Substitutions in a minibinder against a DUF2200 protein

The starting design is a helical minibinder of 74 residues, set against a DUF2200 domain-containing protein from Lactobacillaceae.

Target: MPKKDITQMYFNDIYPLYVKKVERKGHTQAEVDQIITWLTGYNQDSLRAILQNEITFEDFFNQAPKFNDQAKLITGTICGVKVENITDPLVQKIRYLDKLIDELAHNKQMAKILRH

Starting binder: MSLARRAFERFLRLVRREIGSEALLRRLRRMFEVWFGDDPEDEENATIEEIVTLFRLMMRVIIRHLEEERRRRQ

The two are predicted to dock like this:
Amino acid sequence: MPKKDITQMYFNDIYPLYVKKVERKGHTQAEVDQIITWLTGYNQDSLRAILQNEITFEDFFNQAPKFNDQAKLITGTICGVKVENITDPLVQKIRYLDKLIDELAHNKQMAKILRH
Amino acid sequence: MSLARRAFERFLRLVRREIGSEALLRRLRRMFEVWFGDDPEDEENATIEEIVTLFRLMMRVIIRHLEEERRRRQ
């Protein structure tokens, strides 16, 4: 059961990883933020405030204003795990975000990344 | 195995010996896996600058871990 350890990582430690990952593939920080705001219901102002603080992924997702119900349509593998098979809901939400960022880094169209 | 992955695995062995936290190791492995995805071509083609960027971000996590451990003991 090592997956719960990732819930205690700080969001502001991983966010730069997401940004640098997509930037080296020709994408932008704004596109990362678009994915995050779509998934969580945070807006740019609240996301900026979160990034100035040390909040865990657990708190980040538990405090999300409106986690997107369409997230259940996210499927596929990230870090060796099929996201649809993850049973811990918090771990699954974290892996959903990892998966969507990876899709952007592999040049998936934003319209297809943001499930509907 | 790519140079990036060989360097990372060697680094993880050092962290395991010197710090001994399985939670920290899992967090660092997540960072590596998120960075490269499951994309071996990306690992093979990683520049030195990209590898250094990843390790800098990992160092922040390690430092925070050590600071939290020190606070718990004090």
């Amino acid at each position: 059961m090592p997956k719960k350890d990732i819930t205690q990582m700080y969001f502001n430690d991983i966010y730069p990883l997401y940004v640098k990952k997509v930037e080296r593939k020709g994408h932008t920080q704004a596109e990362v933020d678009q994915i995050i705001t779509w998934l969580t219901g945070y807006n740019q102002d609240s996301l900026r405030a979160i990034l100035q603080n040390e909040i865990t992924f657990e708190d980040f997702f538990n405090q999300a204003p409106k986690f997107n119900d369409q997230a259940k349509l996210i499927t596929g593998t990230i870090c060796g795990v099929k996201v649809e098979n993850i049973t811990d809901p918090l771990v699954q939400k974290i892996r959903y975000l990892d998966k969507l960022i990876d899709e952007l880094a592999h040049n998936k169209q934003m319209a297809k990344i943001l499930r509907h | 195995m790519s140079l990036a992955r060989r360097a990372f695995e060697r680094f993880l062995r050092l962290v395991r010996r010197e710090i001994g936290s399985e939670a920290l190791l899992r967090r660092l492995r997540r960072m590596f896996e998120v960075w490269f995805g499951d994309d071996p071509e990306d690992e093979e083609n990683a520049t030195i600058e990209e590898i250094v960027t990843l390790f800098r971000l990992m160092m922040r996590v390690i430092i925070r871990h050590l600071e939290e451990e020190r606070r718990r003991r004090q």

Binder helix 2 lies along target I6, M9, I14 and L17, and the following loop reaches target C79. Helices 3 and 4 meet the target's basic K20, R24 and K25, while the far end of helix 4 faces its acidic D13 and E54. All structures and binding effects here are computed, not measured.

Substitutions always refer to the binder. Each variant is built on and compared with the current lead, initially the starting design.

1. After T53->D and R64->W, does the binder hold the target more or less avidly? Prediction: less avidly. Binder D53 still rests against target K20. Tryptophan at 64 keeps the contact with target Y10 but, being uncharged, forfeits the salt bridges to D13 and E54, a plausible cost.

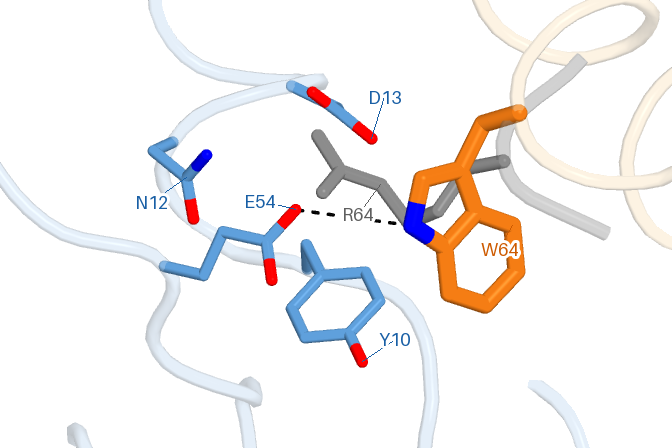
R64->W near target Y10, D13 and E54, with the old side chain gray, the new one orange and target residues blue. Throughout, dashed lines are the polar contacts of just the one model drawn; the text follows the consensus of the predictions, so the two can differ.

2. Which word fits binding with F36->M, D42->N and E50->Q, stronger or weaker? Prediction: weaker. The neutral amides still reach target R24, but the acids' salt bridges to R24 and K25 are gone, although binder D39 picks up K25. Position 36 also loses its faint touch on R24.

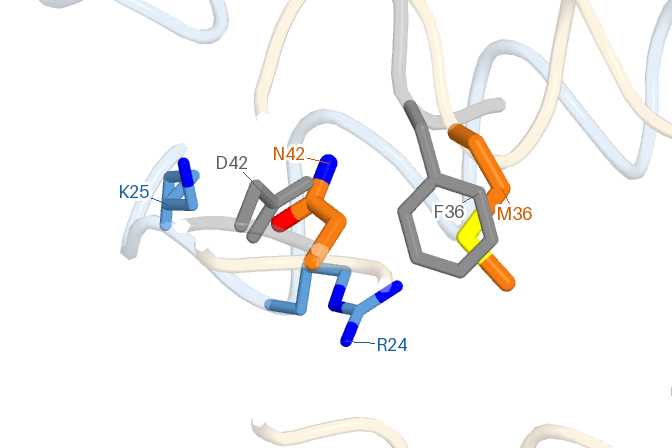
D42->N and F36->M beside target R24 and K25.

3. Are L54->S and R64->Y worth making? Prediction: probably not, as binding falls sharply. Tyrosine hydrogen-bonds to target E54 but replaces neither salt bridge. Serine gives up a marginal contact with target L17 and may also loosen the binder's own packing.

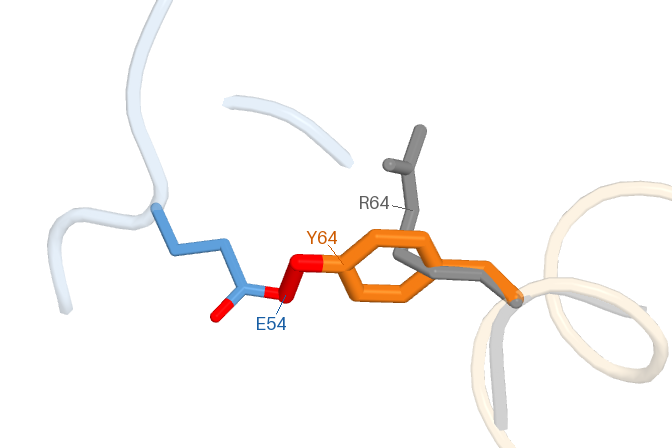
R64->Y near target E54, with the old binder laid onto the new pose.

4. Do R27->K and D42->E tend to improve or spoil binding? Prediction: they seem to do neither. Both preserve charge. Glutamate keeps the bridges to target R24 and K25, while lysine stays on target M9 but lets go of Q8 and the D5 backbone. The current lead stands.

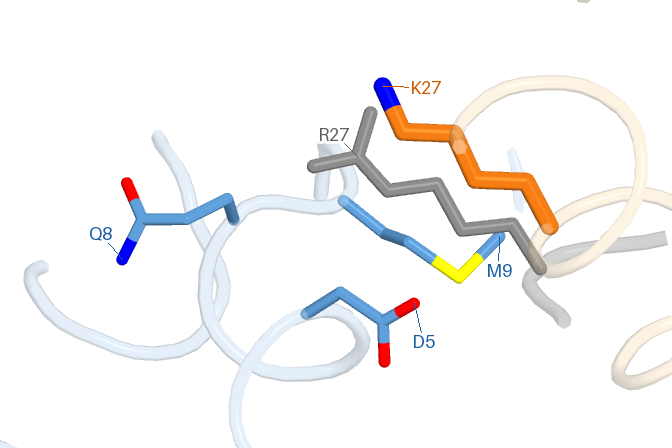
R27->K with target D5, Q8 and M9.

5. Do R27->S and D38->T impair binding? Prediction: yes. Serine is short and only grazes target M9 and D13. In the loop, threonine trades hydrogen bonds to the target's C79 and G80 backbone for one to D102 and contacts with T77 and I78, apparently too little compensation.

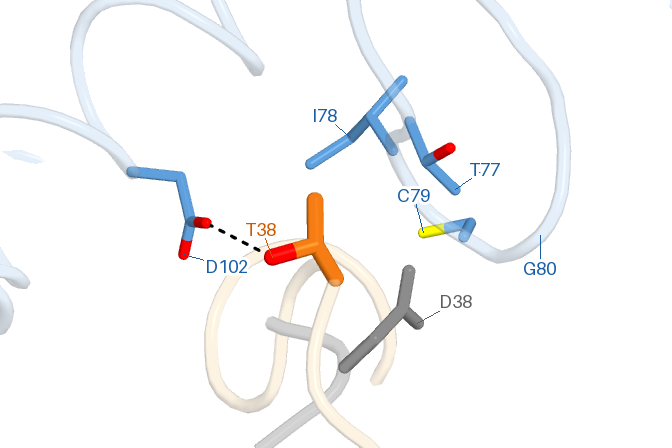
D38->T among target T77, I78, C79, G80 and D102.

6. With R26->H, E50->K and R64->M, is the target bound more or less avidly? Prediction: far less avidly. Position 26 loses its salt bridge to target D5, and position 64 those to D13 and E54. Lysine at 50 sets a positive charge beside target R24, so any of these substitutions could contribute.

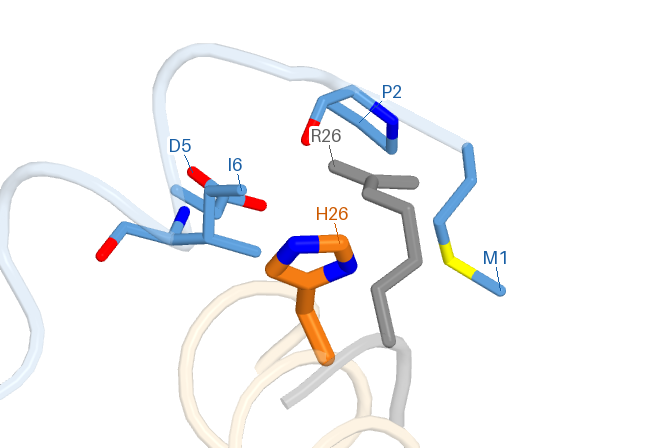
R26->H near target M1, P2, D5 and I6.

7. Is binding stronger or weaker with W35->A, L57->D and M59->L? Prediction: stronger. Alanine sheds tryptophan's packing against target L17, K20, K21 and R24 but keeps the backbone hydrogen bond to R24. Aspartate at 57 exchanges nonpolar contacts with target P16 and L17 for a salt bridge to K20, while position 59 stays off the interface. This basic patch may prefer an acid to bulk, though no substitution is tested alone. All three enter the current lead.

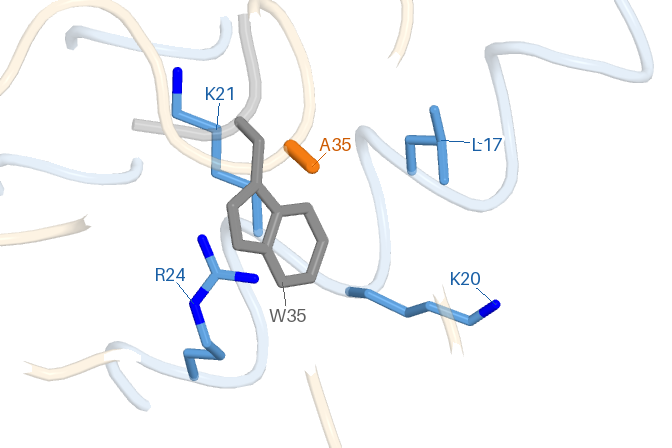
W35->A facing target L17, K20, K21 and R24.

8. Would R26->K, F36->S and T53->V pay off? Prediction: probably not, given a steep drop in binding. Lysine retains the bridge to target D5 but loses P2, and valine still meets target K20. Serine removes the phenylalanine ring that now lies against target R24, and binder A35 loses its backbone bond to that arginine.

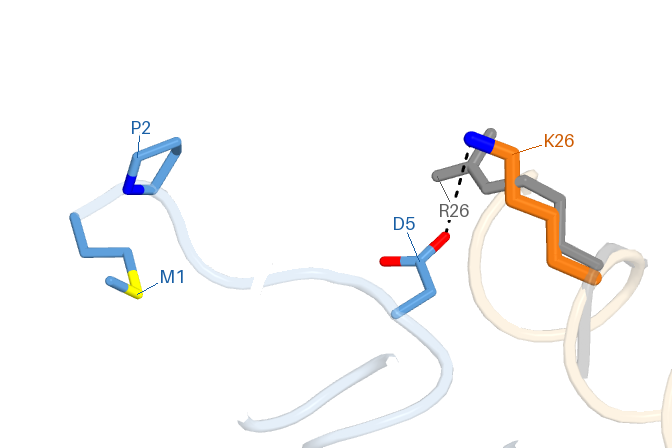
R26->K near target M1, P2 and D5.

9. Are R27->F, E33->R and R64->I likely to help or harm binding? Prediction: they harm it greatly. The binder has no reliable modelled placement, so its new contacts are unknown. The substitutions do remove the charges that paired binder E33 with target R95 and binder R64 with target D13 and E54.

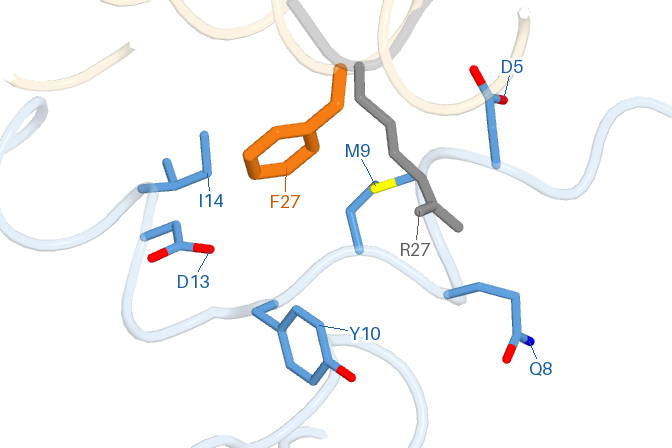
R27->F with target D5, Q8, M9, Y10, D13 and I14.

10. Is binding impaired by M31->R, E50->Y and T53->V? Prediction: it is. Arginine keeps methionine's contact with target L17, adds I14 and bridges to D13, while valine stays on K20. Tyrosine lies against target K20 and R24 without glutamate's salt bridge. Binder A35 and F36 lose their hold on R24, which may outweigh the gains.

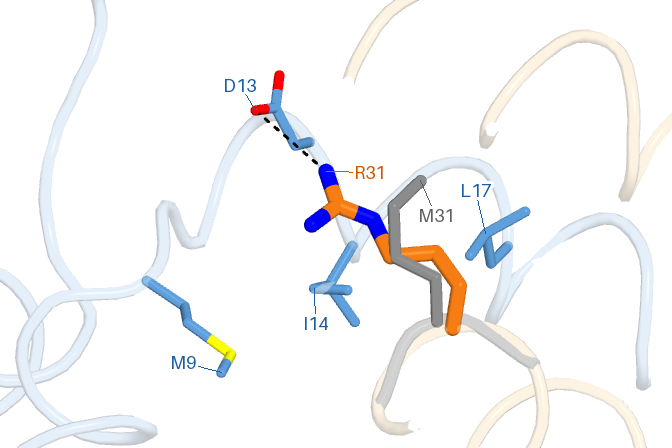
M31->R among target M9, D13, I14 and L17.

11. After R26->E, E33->L and R60->N, is binding more or less avid? Prediction: much less avid. Glutamate brings a negative charge to target D5, where arginine made a salt bridge. Leucine keeps the contact with target C79 but cannot pair with R95. Position 60 has no lasting target contact either way.

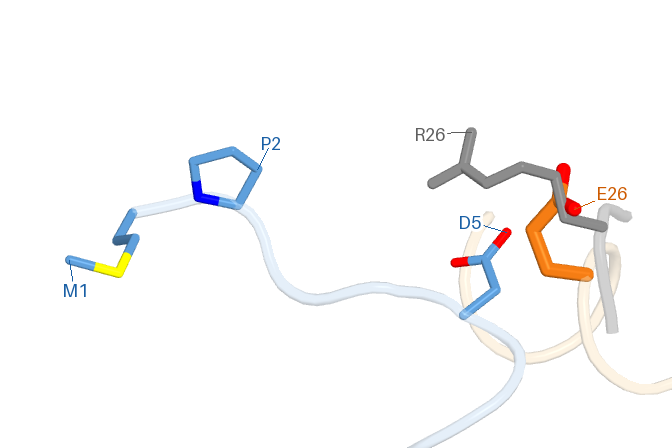
R26->E beside target M1, P2 and D5.

12. Stronger or weaker with A23->R and R30->Y? Prediction: stronger. Arginine at 23 settles against target D5, which alanine only brushed. Tyrosine at 30 keeps the contacts with target I6 and M9 and adds I14, F57, I94 and R95. It replaces the salt bridge to target D98 with a hydrogen bond and removes a positive charge near R95, which seems to suit this partly nonpolar pocket. Both substitutions join the current lead.

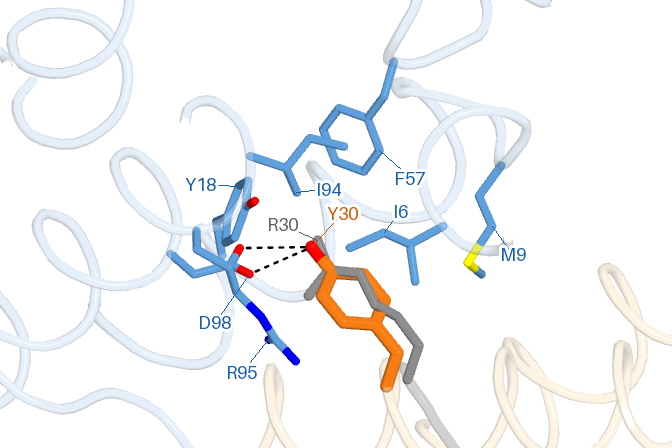
R30->Y among target I6, M9, Y18, F57, I94, R95 and D98.

13. Is it worth introducing F11->L, E50->T and V52->G? Prediction: probably, as binding rises. Threonine rests on target R24, as glutamate does in the current lead, and positions 11 and 52 lie off the interface. In the loop, the hydrogen bond to target H106 passes from binder D39 to D38. These contacts do not explain the gain, but all three substitutions are carried forward.

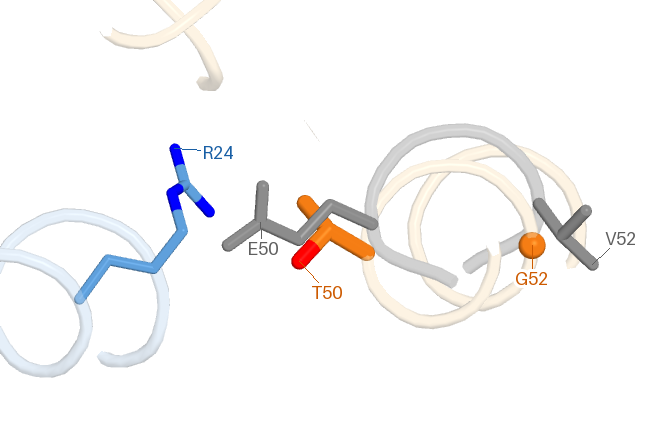
E50->T and V52->G, with target R24.

14. Do Y30->Q and R64->H improve binding or spoil it? Prediction: they spoil it badly. Glutamine keeps only target M9 from tyrosine's pocket and makes no bond to D98. Histidine hydrogen-bonds to target E54, but arginine's salt bridges and Y10 contact disappear.

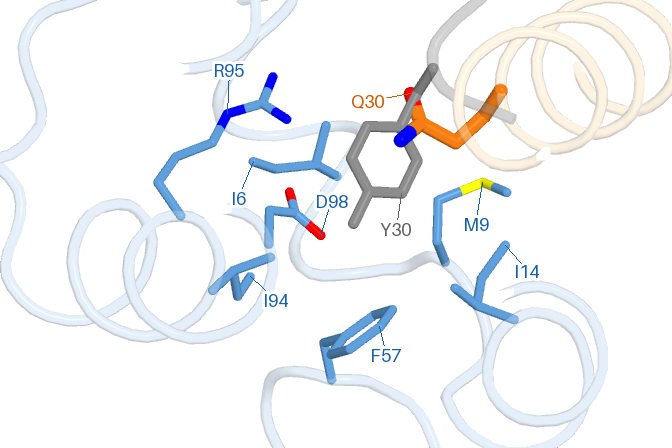
Y30->Q with target I6, M9, I14, F57, I94, R95 and D98.

15. Do Y30->H, F36->K and L54->A impair binding? Prediction: yes, severely. The modelled placement is too uncertain to read contacts from. Tyrosine's pocket contacts may be missed, but so may binder F36 and L54, which only skim the target and could support the binder's fold.

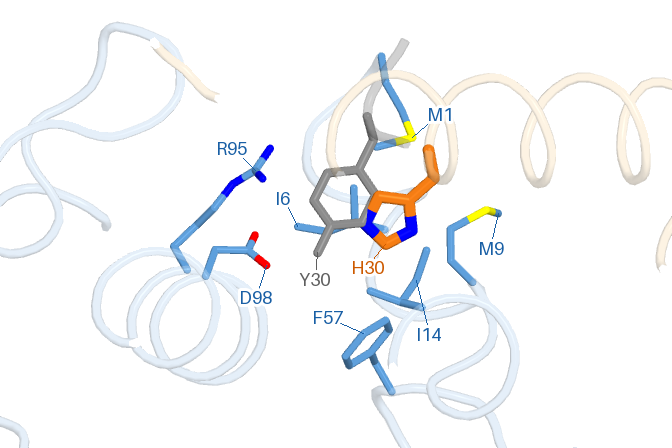
Y30->H with target M1, I6, M9, I14, F57, R95 and D98.

16. With Y30->F and F36->N, does the binder grip more or less avidly? Prediction: far less avidly. Phenylalanine preserves most of the pocket packing but loses target F57 and, lacking a hydroxyl, the bond to D98. Asparagine drops the light contacts with target K21 and R24, so the hydroxyl cannot be singled out.

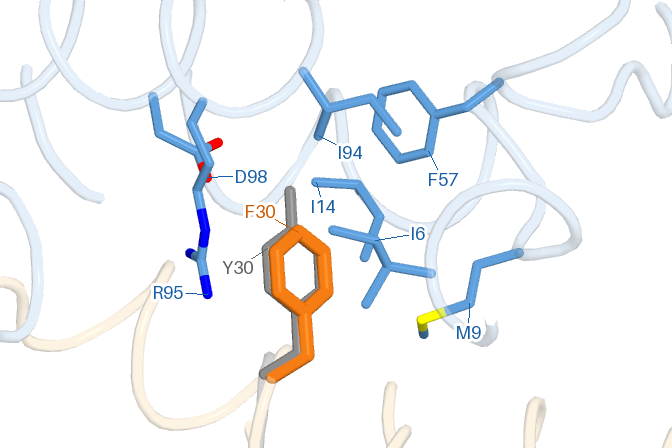
Y30->F among target I6, M9, I14, F57, I94, R95 and D98.

17. Is binding stronger or weaker with L14->I and Y30->R? Prediction: about equal. Binder position 14 is away from the target. Arginine fills less of the pocket but restores the salt bridge to target D98. Tyrosine's extra packing therefore seems dispensable, and the gain in variant 12 may owe something to A23->R. The current lead stands.

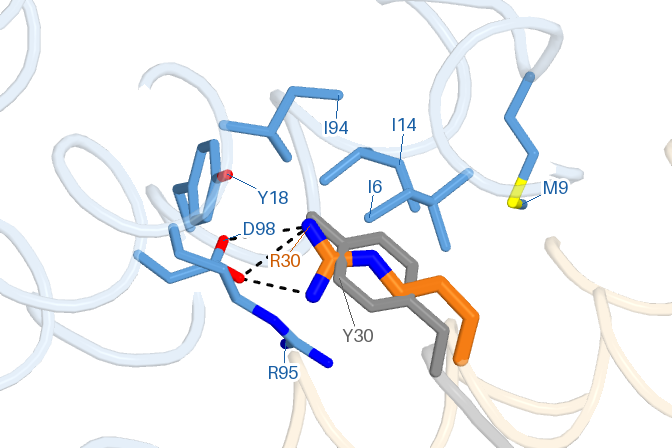
Y30->R with target I6, M9, I14, Y18, I94, R95 and D98.

The best design is variant 13, which carries F11->L, A23->R, R30->Y, W35->A, E50->T, V52->G, L57->D and M59->L. It has a confidently modelled interface and is predicted to bind far better than the starting design.

Final binder: MSLARRAFERLLRLVRREIGSERLLRRLRYMFEVAFGDDPEDEENATIETIGTLFRDMLRVIIRHLEEERRRRQ

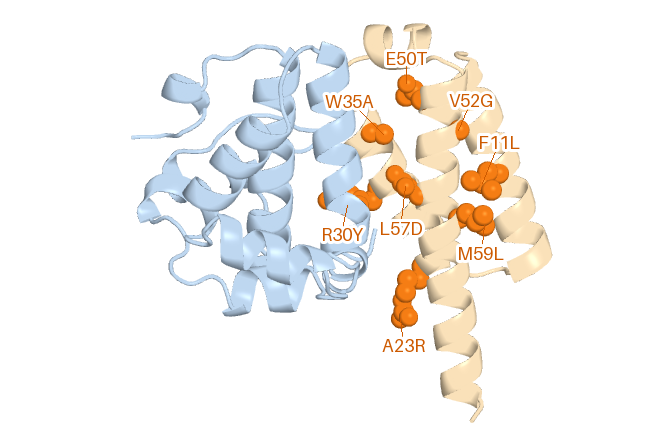
The final complex, with the target pale blue, the binder pale orange and side chains that differ from the start as orange spheres.

What does this target want? The predictions favor nonpolar binder residues at 31 and 34 over target L17, and a side chain at 30 that both packs against target I6 and M9 and bonds to D98, as tyrosine and arginine do. Around that center they favor complementary charge: binder R23 and R26 at target D5, R64 at target D13 and E54, and acids at 33, 42 and 57 facing target R95, R24 and K20. Position 27 suits a long basic side chain, loop D38 hydrogen-bonds to the target's C79 backbone, and small residues suffice at 35 and 50.

The predictions argue against replacing binder R26, F36 or R64, since every variant that does so fares worse, and against adding like charges beside target D5 or R24. Because substitutions always come in groups, each of these preferences remains an inference.